User: A loop tryptophan stands out on my target, translation initiation factor 1A 1, where two helices of an 84-residue minibinder meet it.

Target: MSDDENRGSHDLRMPDDDEVFAVVTNMLGANRVTVRCADGNERTARIPGRMQKRIWIREDDVVLVEPWDWQDEKGDITWRYEKSEADQLREEGRIR

Starting binder: PSLKKLREIMKQMKIFVEQGDKDSAEFVEEGLEEVGFTDEEVEEIKKLHLAVIEENNEDLFWELEWLTERYWRRRRRRRRRRRQ

Co-folded model of the target and the binder:
């Protein structure tokens, strides 16, 4: 991999213990998306209000998801990666 | 606090929504208190539950579920930090 033009190595946010990498697969409306998580689960995730106003989430974005405790098939999006970060994550094999 | 009790009350709350049962508030309150939510959390959940019943709105029920998860997470974090 040749990425000498990459402007600065920066800290790539890694999941907390309660988070998993995921890819957005469908936009559902009402601030919800379907995600394919790195743990092998498909979930419905909510886009939090603070992100809705500042961050555009689209299909194929790579995100972090915190699954819900009482209903593991749902979760919250906690972070959205930029394209260069998502490309790096895929190259490292952390998400497909 | 018990995750099983939380799941049970959430299932009952969904049934009340499906039936349009506006008189369920005290039953819901007692159930939520048994889970271990604070008085303020219980009142917020009850208010939203009634709004879901009145509007018959599935997206609003999803908001209720999400609110409940957020309040439940406070219990998990407190329990882990203190370790009893």
């Amino acid at each position: 991999m040749s990425d000498d033009e990459n402007r600065g190595s920066h800290d790539l946010r890694m999941p907390d213990d309660d988070e998993v990498f995921a890819v957005v697969t469908n936009m559902l409306g009402a601030n919800r998306v379907t995600v394919r998580c790195a743990d092998g689960n498909e979930r419905t995730a909510r886009i939090p209000g603070r992100m809705q106003k500042r961050i555009w989430i689209r299909e194929d974005d790579v995100v972090l998801v915190e699954p819900w405790d009482w209903q593991d098939e749902k979760g919250d999006i906690t972070w959205r990666y930029e394209k260069s970060e998502a490309d790096q994550l895929r190259e490292e094999g952390r998400i497909r | 606090p018990s995750l099983k009790k939380l799941r049970e009350i959430m299932k009952q709350m969904k049934i009340f929504v499906e039936q349009g049962d506006k008189d369920s508030a005290e039953f819901v309150e007692e159930g939520l208190e048994e889970v271990g939510f604070t008085d303020e959390e219980v009142e917020e959940i009850k208010k939203l539950h009634l709004a879901v019943i009145e509007e018959n709105n599935e997206d609003l029920f999803w908001e209720l579920e999400w609110l409940t998860e957020r309040y439940w997470r406070r219990r998990r974090r407190r329990r882990r930090r203190r370790r009893q």

Expert: That is target W70, contacted by binder helices 1 and 4. All structures and binding effects here are computed rather than measured. Mutations are always in the binder, and each mutant is compared with its parent, the best design so far.

User: R7 in helix 1 hydrogen-bonds to target W70's backbone. In helix 4, W72 hydrogen-bonds to target D69, and R73 pairs with target E66 and D76. How would you classify R7W/W72N/R73N?

Expert: Predicted binding decreases, and the mutant cannot be placed reliably. Lost polar contacts may be responsible, though no single mutation can be blamed.

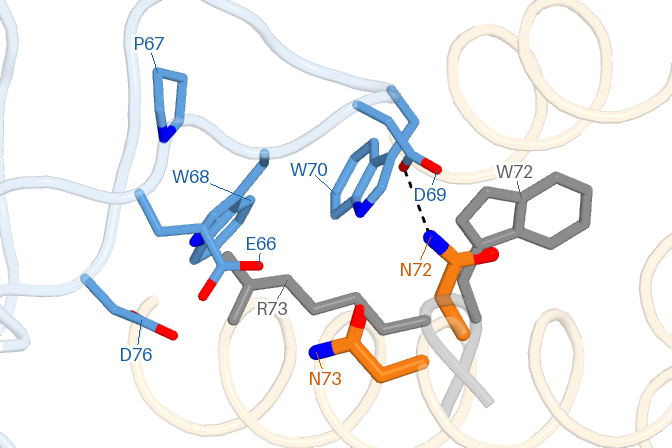
R73N and W72N near target E66, D69 and D76, with old side chains gray, new ones orange and target residues blue. Each close-up shows one of several predicted models, with close polar atoms joined by dashes; a bond that most other predictions lack is treated as absent in the text.

User: E65 in helix 4 lies against target W68 and W70 and forms a salt bridge with K74. Does E65L strengthen binding?

Expert: No, predicted binding weakens, with no dependable pose. Leucine is uncharged, so the salt bridge probably matters.

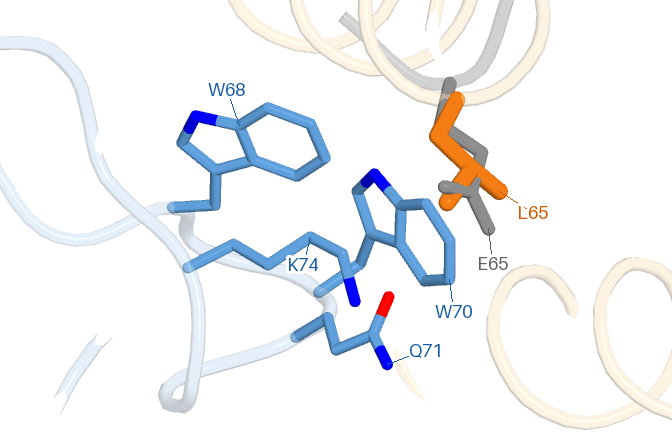
E65L beside target W68, W70 and K74.

User: E63 in helix 4 grazes target R46. Does E63D hold on as well as before?

Expert: Yes, about as well in the prediction, so the parent stays. The shorter aspartate makes no lasting contact, suggesting that touch contributes little.

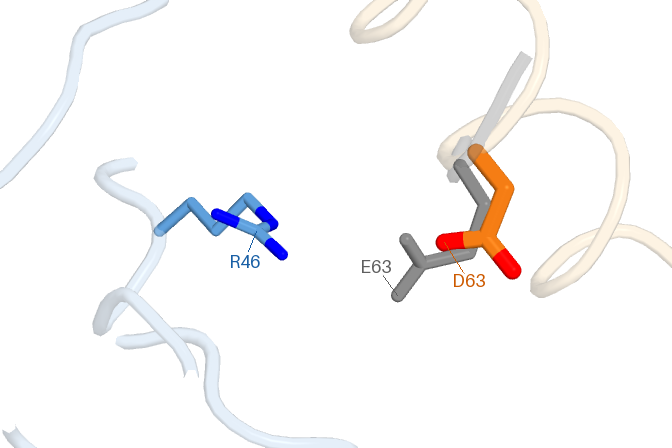
E63D near target R46.

User: H49 in helix 3 has no stable target contact. Is binding increased, decreased or unchanged by H49F?

Expert: Predicted binding increases, and H49F is carried forward. Phenylalanine makes no stable contact either, so contacts don't explain the gain.

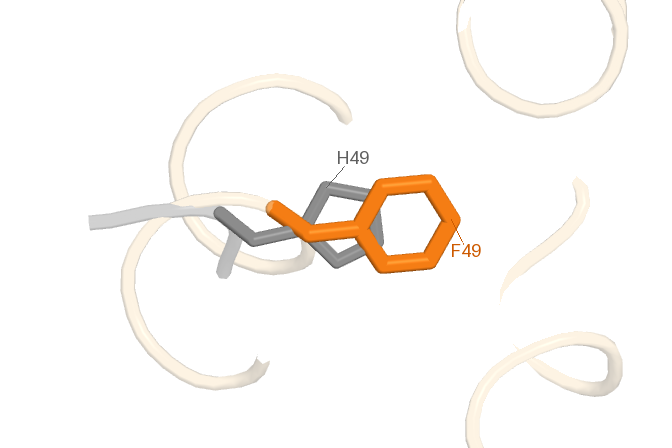
H49F, with no target residue close enough to draw.

User: L3 in helix 1 touches target D69 and W70, while D59 in helix 4 pairs with target R32. Does L3V/D59P tighten the hold?

Expert: No, predicted binding gets much weaker. V3 reaches only W70, and P59 loses contact. Binder W66 gains a hydrogen bond to target D76, but binder R7 and E69 lose bonds to the target loop's backbone. The shorter valine may unsettle the fit there, though it isn't tested alone.

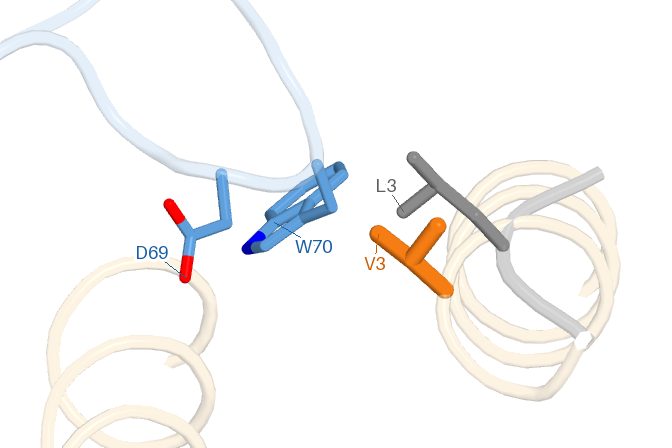
L3V beside target D69 and W70.

User: In helix 4, W62 rests against target R32, T44, R46, W68 and K74. Binder E69 lies along target W68, D69 and W70, bonding to their loop's backbone, and binder R76 pairs with target D69. Does W62F/E69Q/R76M hold on as well?

Expert: Yes, even better by prediction, and it becomes the parent. F62 keeps the same neighbours, M76 disengages, and Q69 hydrogen-bonds to both backbone and side chain of target D69. Binder R73 trades target D76 for D18 and D69, while binder W72 loses its hydrogen bond. Removing repulsion between binder E69 and target D69 plausibly helps, but the mutations aren't separated.

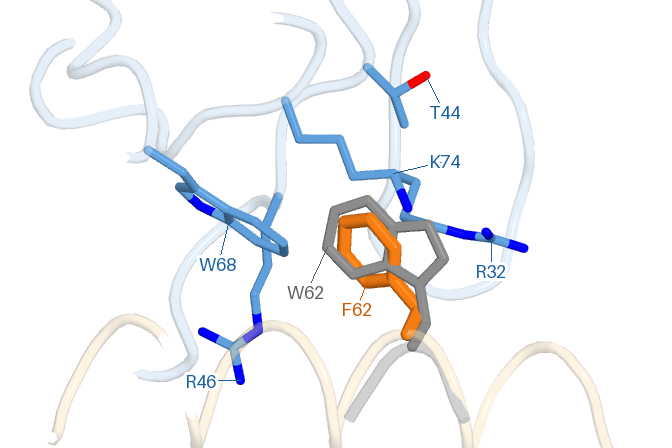
W62F among target R32, T44, R46, W68 and K74.

User: Binder Q69 now makes those hydrogen bonds, and binder W72 still touches target D69. How would you classify Q69F/W72F?

Expert: Predicted binding is greatly decreased, and the placement is uncertain. A phenylalanine side chain cannot reproduce glutamine's hydrogen bonds, which may contribute.

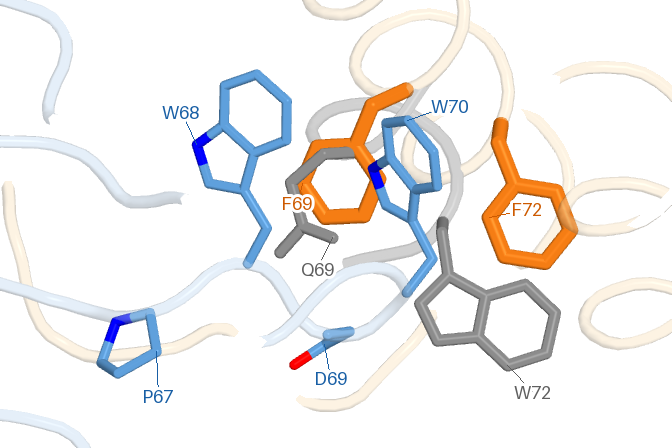
Q69F and W72F near target W68, D69 and W70.

User: L6 and M10 in helix 1 sit against target W70, and binder R73 pairs with target D18, E66 and D69. Does L6V/M10F/R73H strengthen binding?

Expert: No, modelled binding is far weaker, without a reliable pose. Histidine is shorter and mostly neutral, so it probably suits the acidic patch poorly. Reshaping the surface around W70 could also hurt.

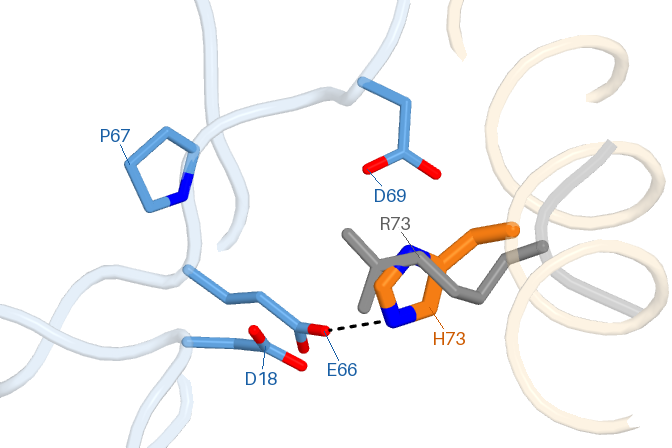
R73H near target D18, E66 and D69.

User: Binder L6 touches target W70, F62 lies among target R32, R46 and W68, and E65 pairs with target K74. Does L6W/F62Y/E65W keep its hold?

Expert: No, it is predicted to hold far less well, and its contacts are uncertain. Every replacement is bulkier, so crowding may compound the loss of E65's charge.

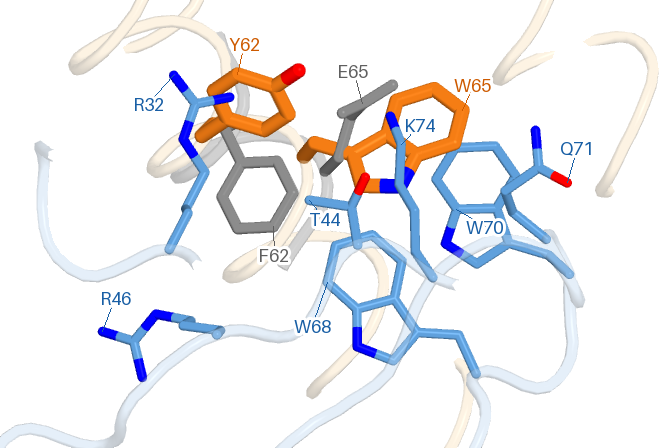
F62Y and E65W laid onto the parent's pose, near target R46, W68, W70 and K74.

User: Binder L3 meets target D69 and W70, and F62 sits in that same patch beside target R46. What is the effect of L3Y/F62L?

Expert: A large predicted decrease, with no trustworthy placement. Tyrosine may crowd the loop, or leucine may fit the arginine-lined patch less well than a flat ring.

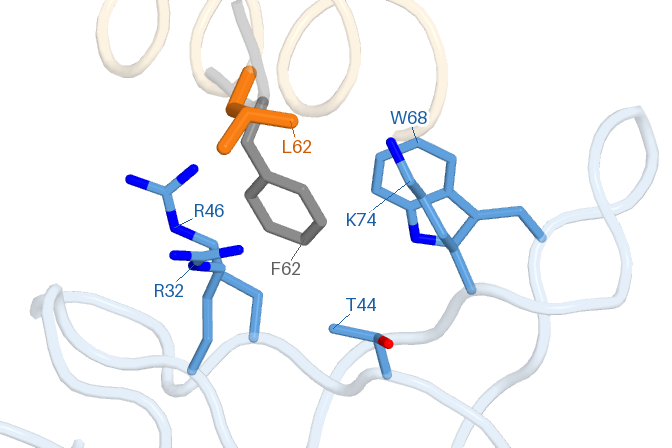
F62L among target R32, R46 and W68.

User: Binder R7 hydrogen-bonds to the backbone of target D69 and W70, and binder W72 leans on D69. Does R7L/W72E improve the grip?

Expert: No, predicted binding weakens sharply, leaving the pose unresolved. Leucine cannot make arginine's hydrogen bonds, and glutamate may repel target D69.

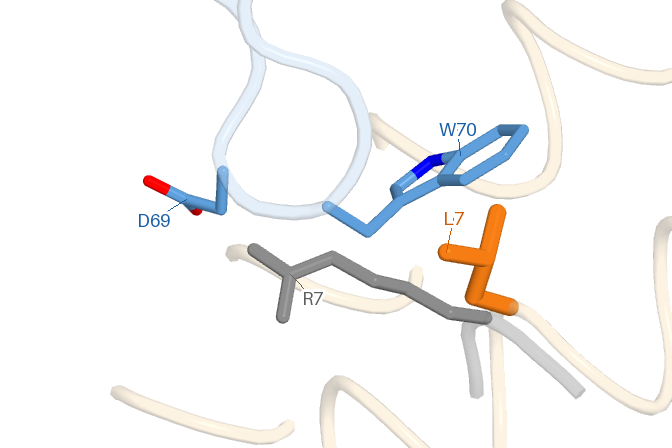
R7L beside target D69 and W70.

User: Binder E18 in helix 1 has no persistent target contact. Does E18D hold on as well as its parent?

Expert: Yes, predicted binding is about the same, and the parent stays. Aspartate also makes no lasting contact and keeps the charge, which probably explains it.

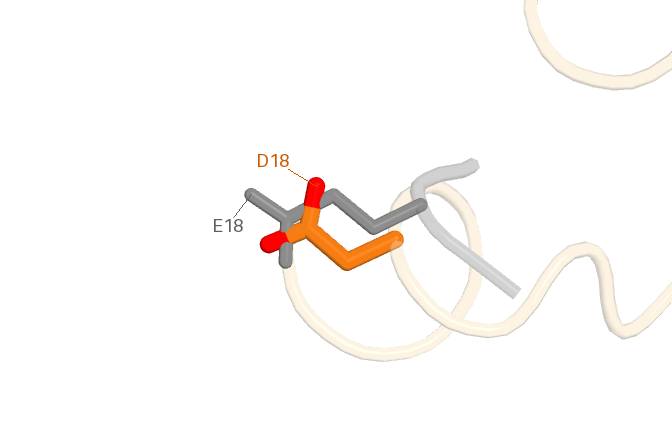
E18D, with no target residue near enough to show.

User: Binder D59 touches target A30 and pairs with R32, while R75 in helix 4 has no regular target partner. How would you classify D59P/R75L?

Expert: Predicted binding increases, and both mutations are kept. P59 touches A30 without the salt bridge, and L75 has no regular partner, so these contacts don't explain the gain. Proline is evidently tolerated here, which casts suspicion on L3V earlier, although the parent differs.

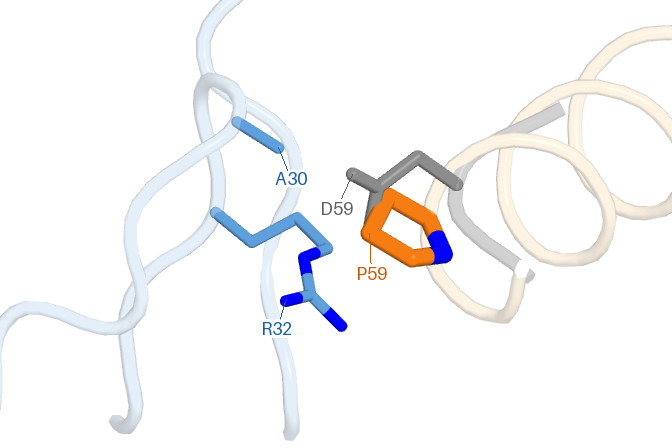
D59P beside target A30 and R32.

User: V52 in helix 3 lacks a stable target contact, while binder Q69 bonds to target D69 and W72 rests against it. Does V52T/Q69N/W72F strengthen binding?

Expert: No, predicted binding gets weaker. T52 stays unengaged and F72 still touches D69. N69 keeps the backbone hydrogen bond but loses the one to D69's side chain. Binder L3, R7 and R73 also lose contacts with D69, despite new bonds elsewhere. Asparagine may be too short, though its effect isn't isolated.

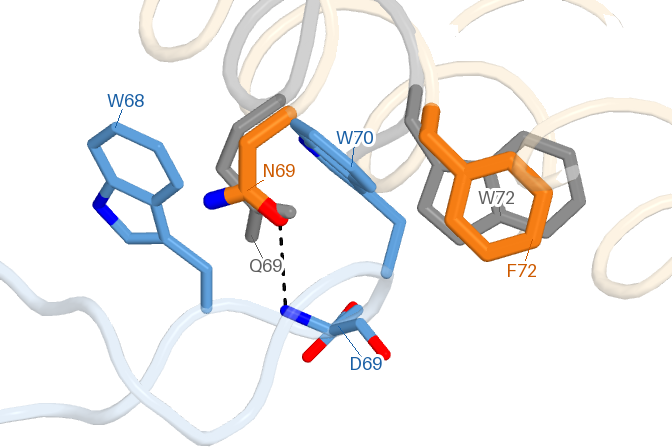
Q69N and W72F near target W68, D69 and W70.

User: Binder L3 and Q69 both contact target D69 and W70. Does L3F/Q69L hold on as well as before?

Expert: No, far less well in the prediction, with no settled pose. Leucine lacks the hydrogen-bonding amide, and phenylalanine may be too large at position 3.

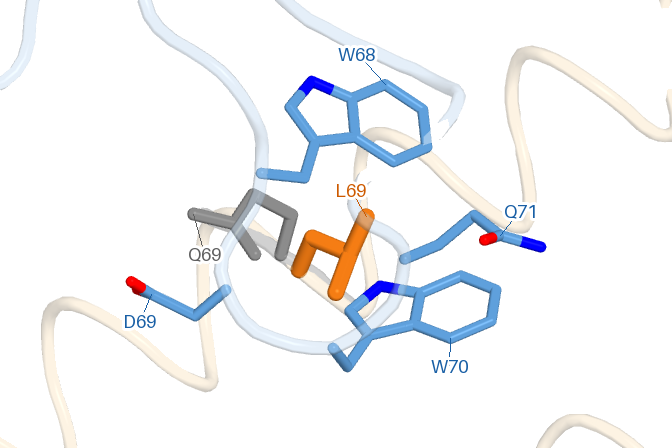
Q69L laid onto the parent's pose, beside target W68, D69 and W70.

User: Along helix 4, E65 pairs with target K74, T68 hydrogen-bonds to target W70, and Q69 to target D69. Which way does E65S/T68N/Q69A move binding?

Expert: Predicted binding falls steeply, and new contacts cannot be assigned. Serine and alanine probably give up both packing and polar contacts along the loop.

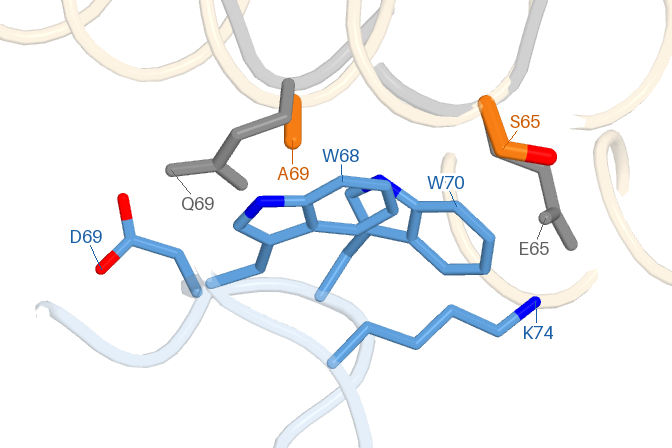
Q69A and E65S laid onto the parent's pose, near target W68, D69, W70 and K74.

User: Binder E63 now forms a salt bridge with target R46, as binder R73 does with target E66 and D69. Does E63K/R73L strengthen the hold?

Expert: No, computed binding is much weaker, with no reliable arrangement. Lysine may repel R46, while leucine leaves the target's acids without a positive partner.

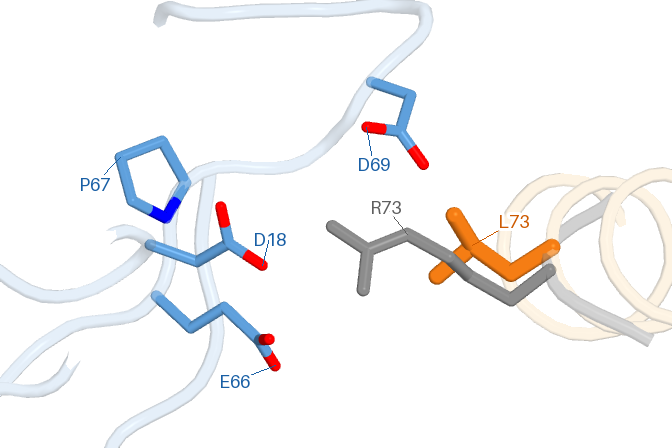
R73L laid onto the parent's pose, near target D18, E66 and D69.

User: E58 in helix 4 pairs with target R32, and binder T68 hydrogen-bonds to target W70. Does E58R/T68I still bind as well?

Expert: No, it is predicted to bind far less well. R58 disengages, and I68 touches W70 without threonine's hydrogen bond. Binder E65 gains a backbone bond to W70, but binder L3 and R7 lose some packing against the loop. Charge repulsion at R32 and the missing hydroxyl could both contribute.

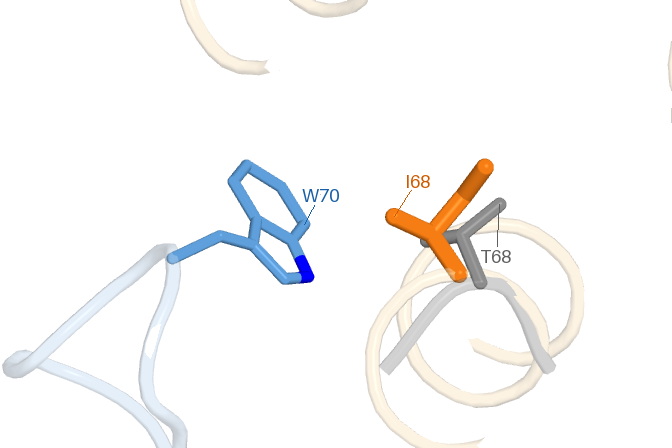
T68I beside target W70.

User: Which design comes out best?

Expert: The one carrying H49F/D59P/W62F/E69Q/R75L/R76M. It is predicted to bind far better than the start, with a confidently modelled interface.

Its sequence: PSLKKLREIMKQMKIFVEQGDKDSAEFVEEGLEEVGFTDEEVEEIKKLFLAVIEENNEPLFFELEWLTQRYWRRLMRRRRRRRQ

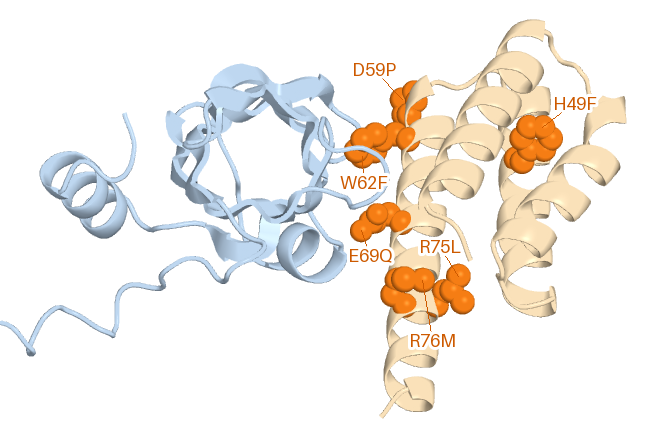
The final complex, with the target pale blue, the binder pale orange and side chains that differ from the start as orange spheres.

User: What does this target want from a binder?

Expert: The predictions favor enclosing the target's W68, D69 and W70 loop. Binder L3, L6 and M10 supply aliphatic side chains around W70, while R7 and T68 provide hydrogen bonds. At binder position 69, glutamine appears best among those tried, being neutral and long enough to bond with target D69, which binder W72 also touches.

On the target's strands, the predictions favor aromatic rings at binder 62 and 66 against target R46, flanked by complementary charges: binder E58, E63 and E65 for target R32, R46 and K74, and binder R73 for target E66 and nearby D69.

They disfavor reversing or removing those charges, adding bulk around W70, and stripping hydrogen bonds from the loop. Most of that evidence comes from combined mutations, and only E65L shows a predicted loss on its own.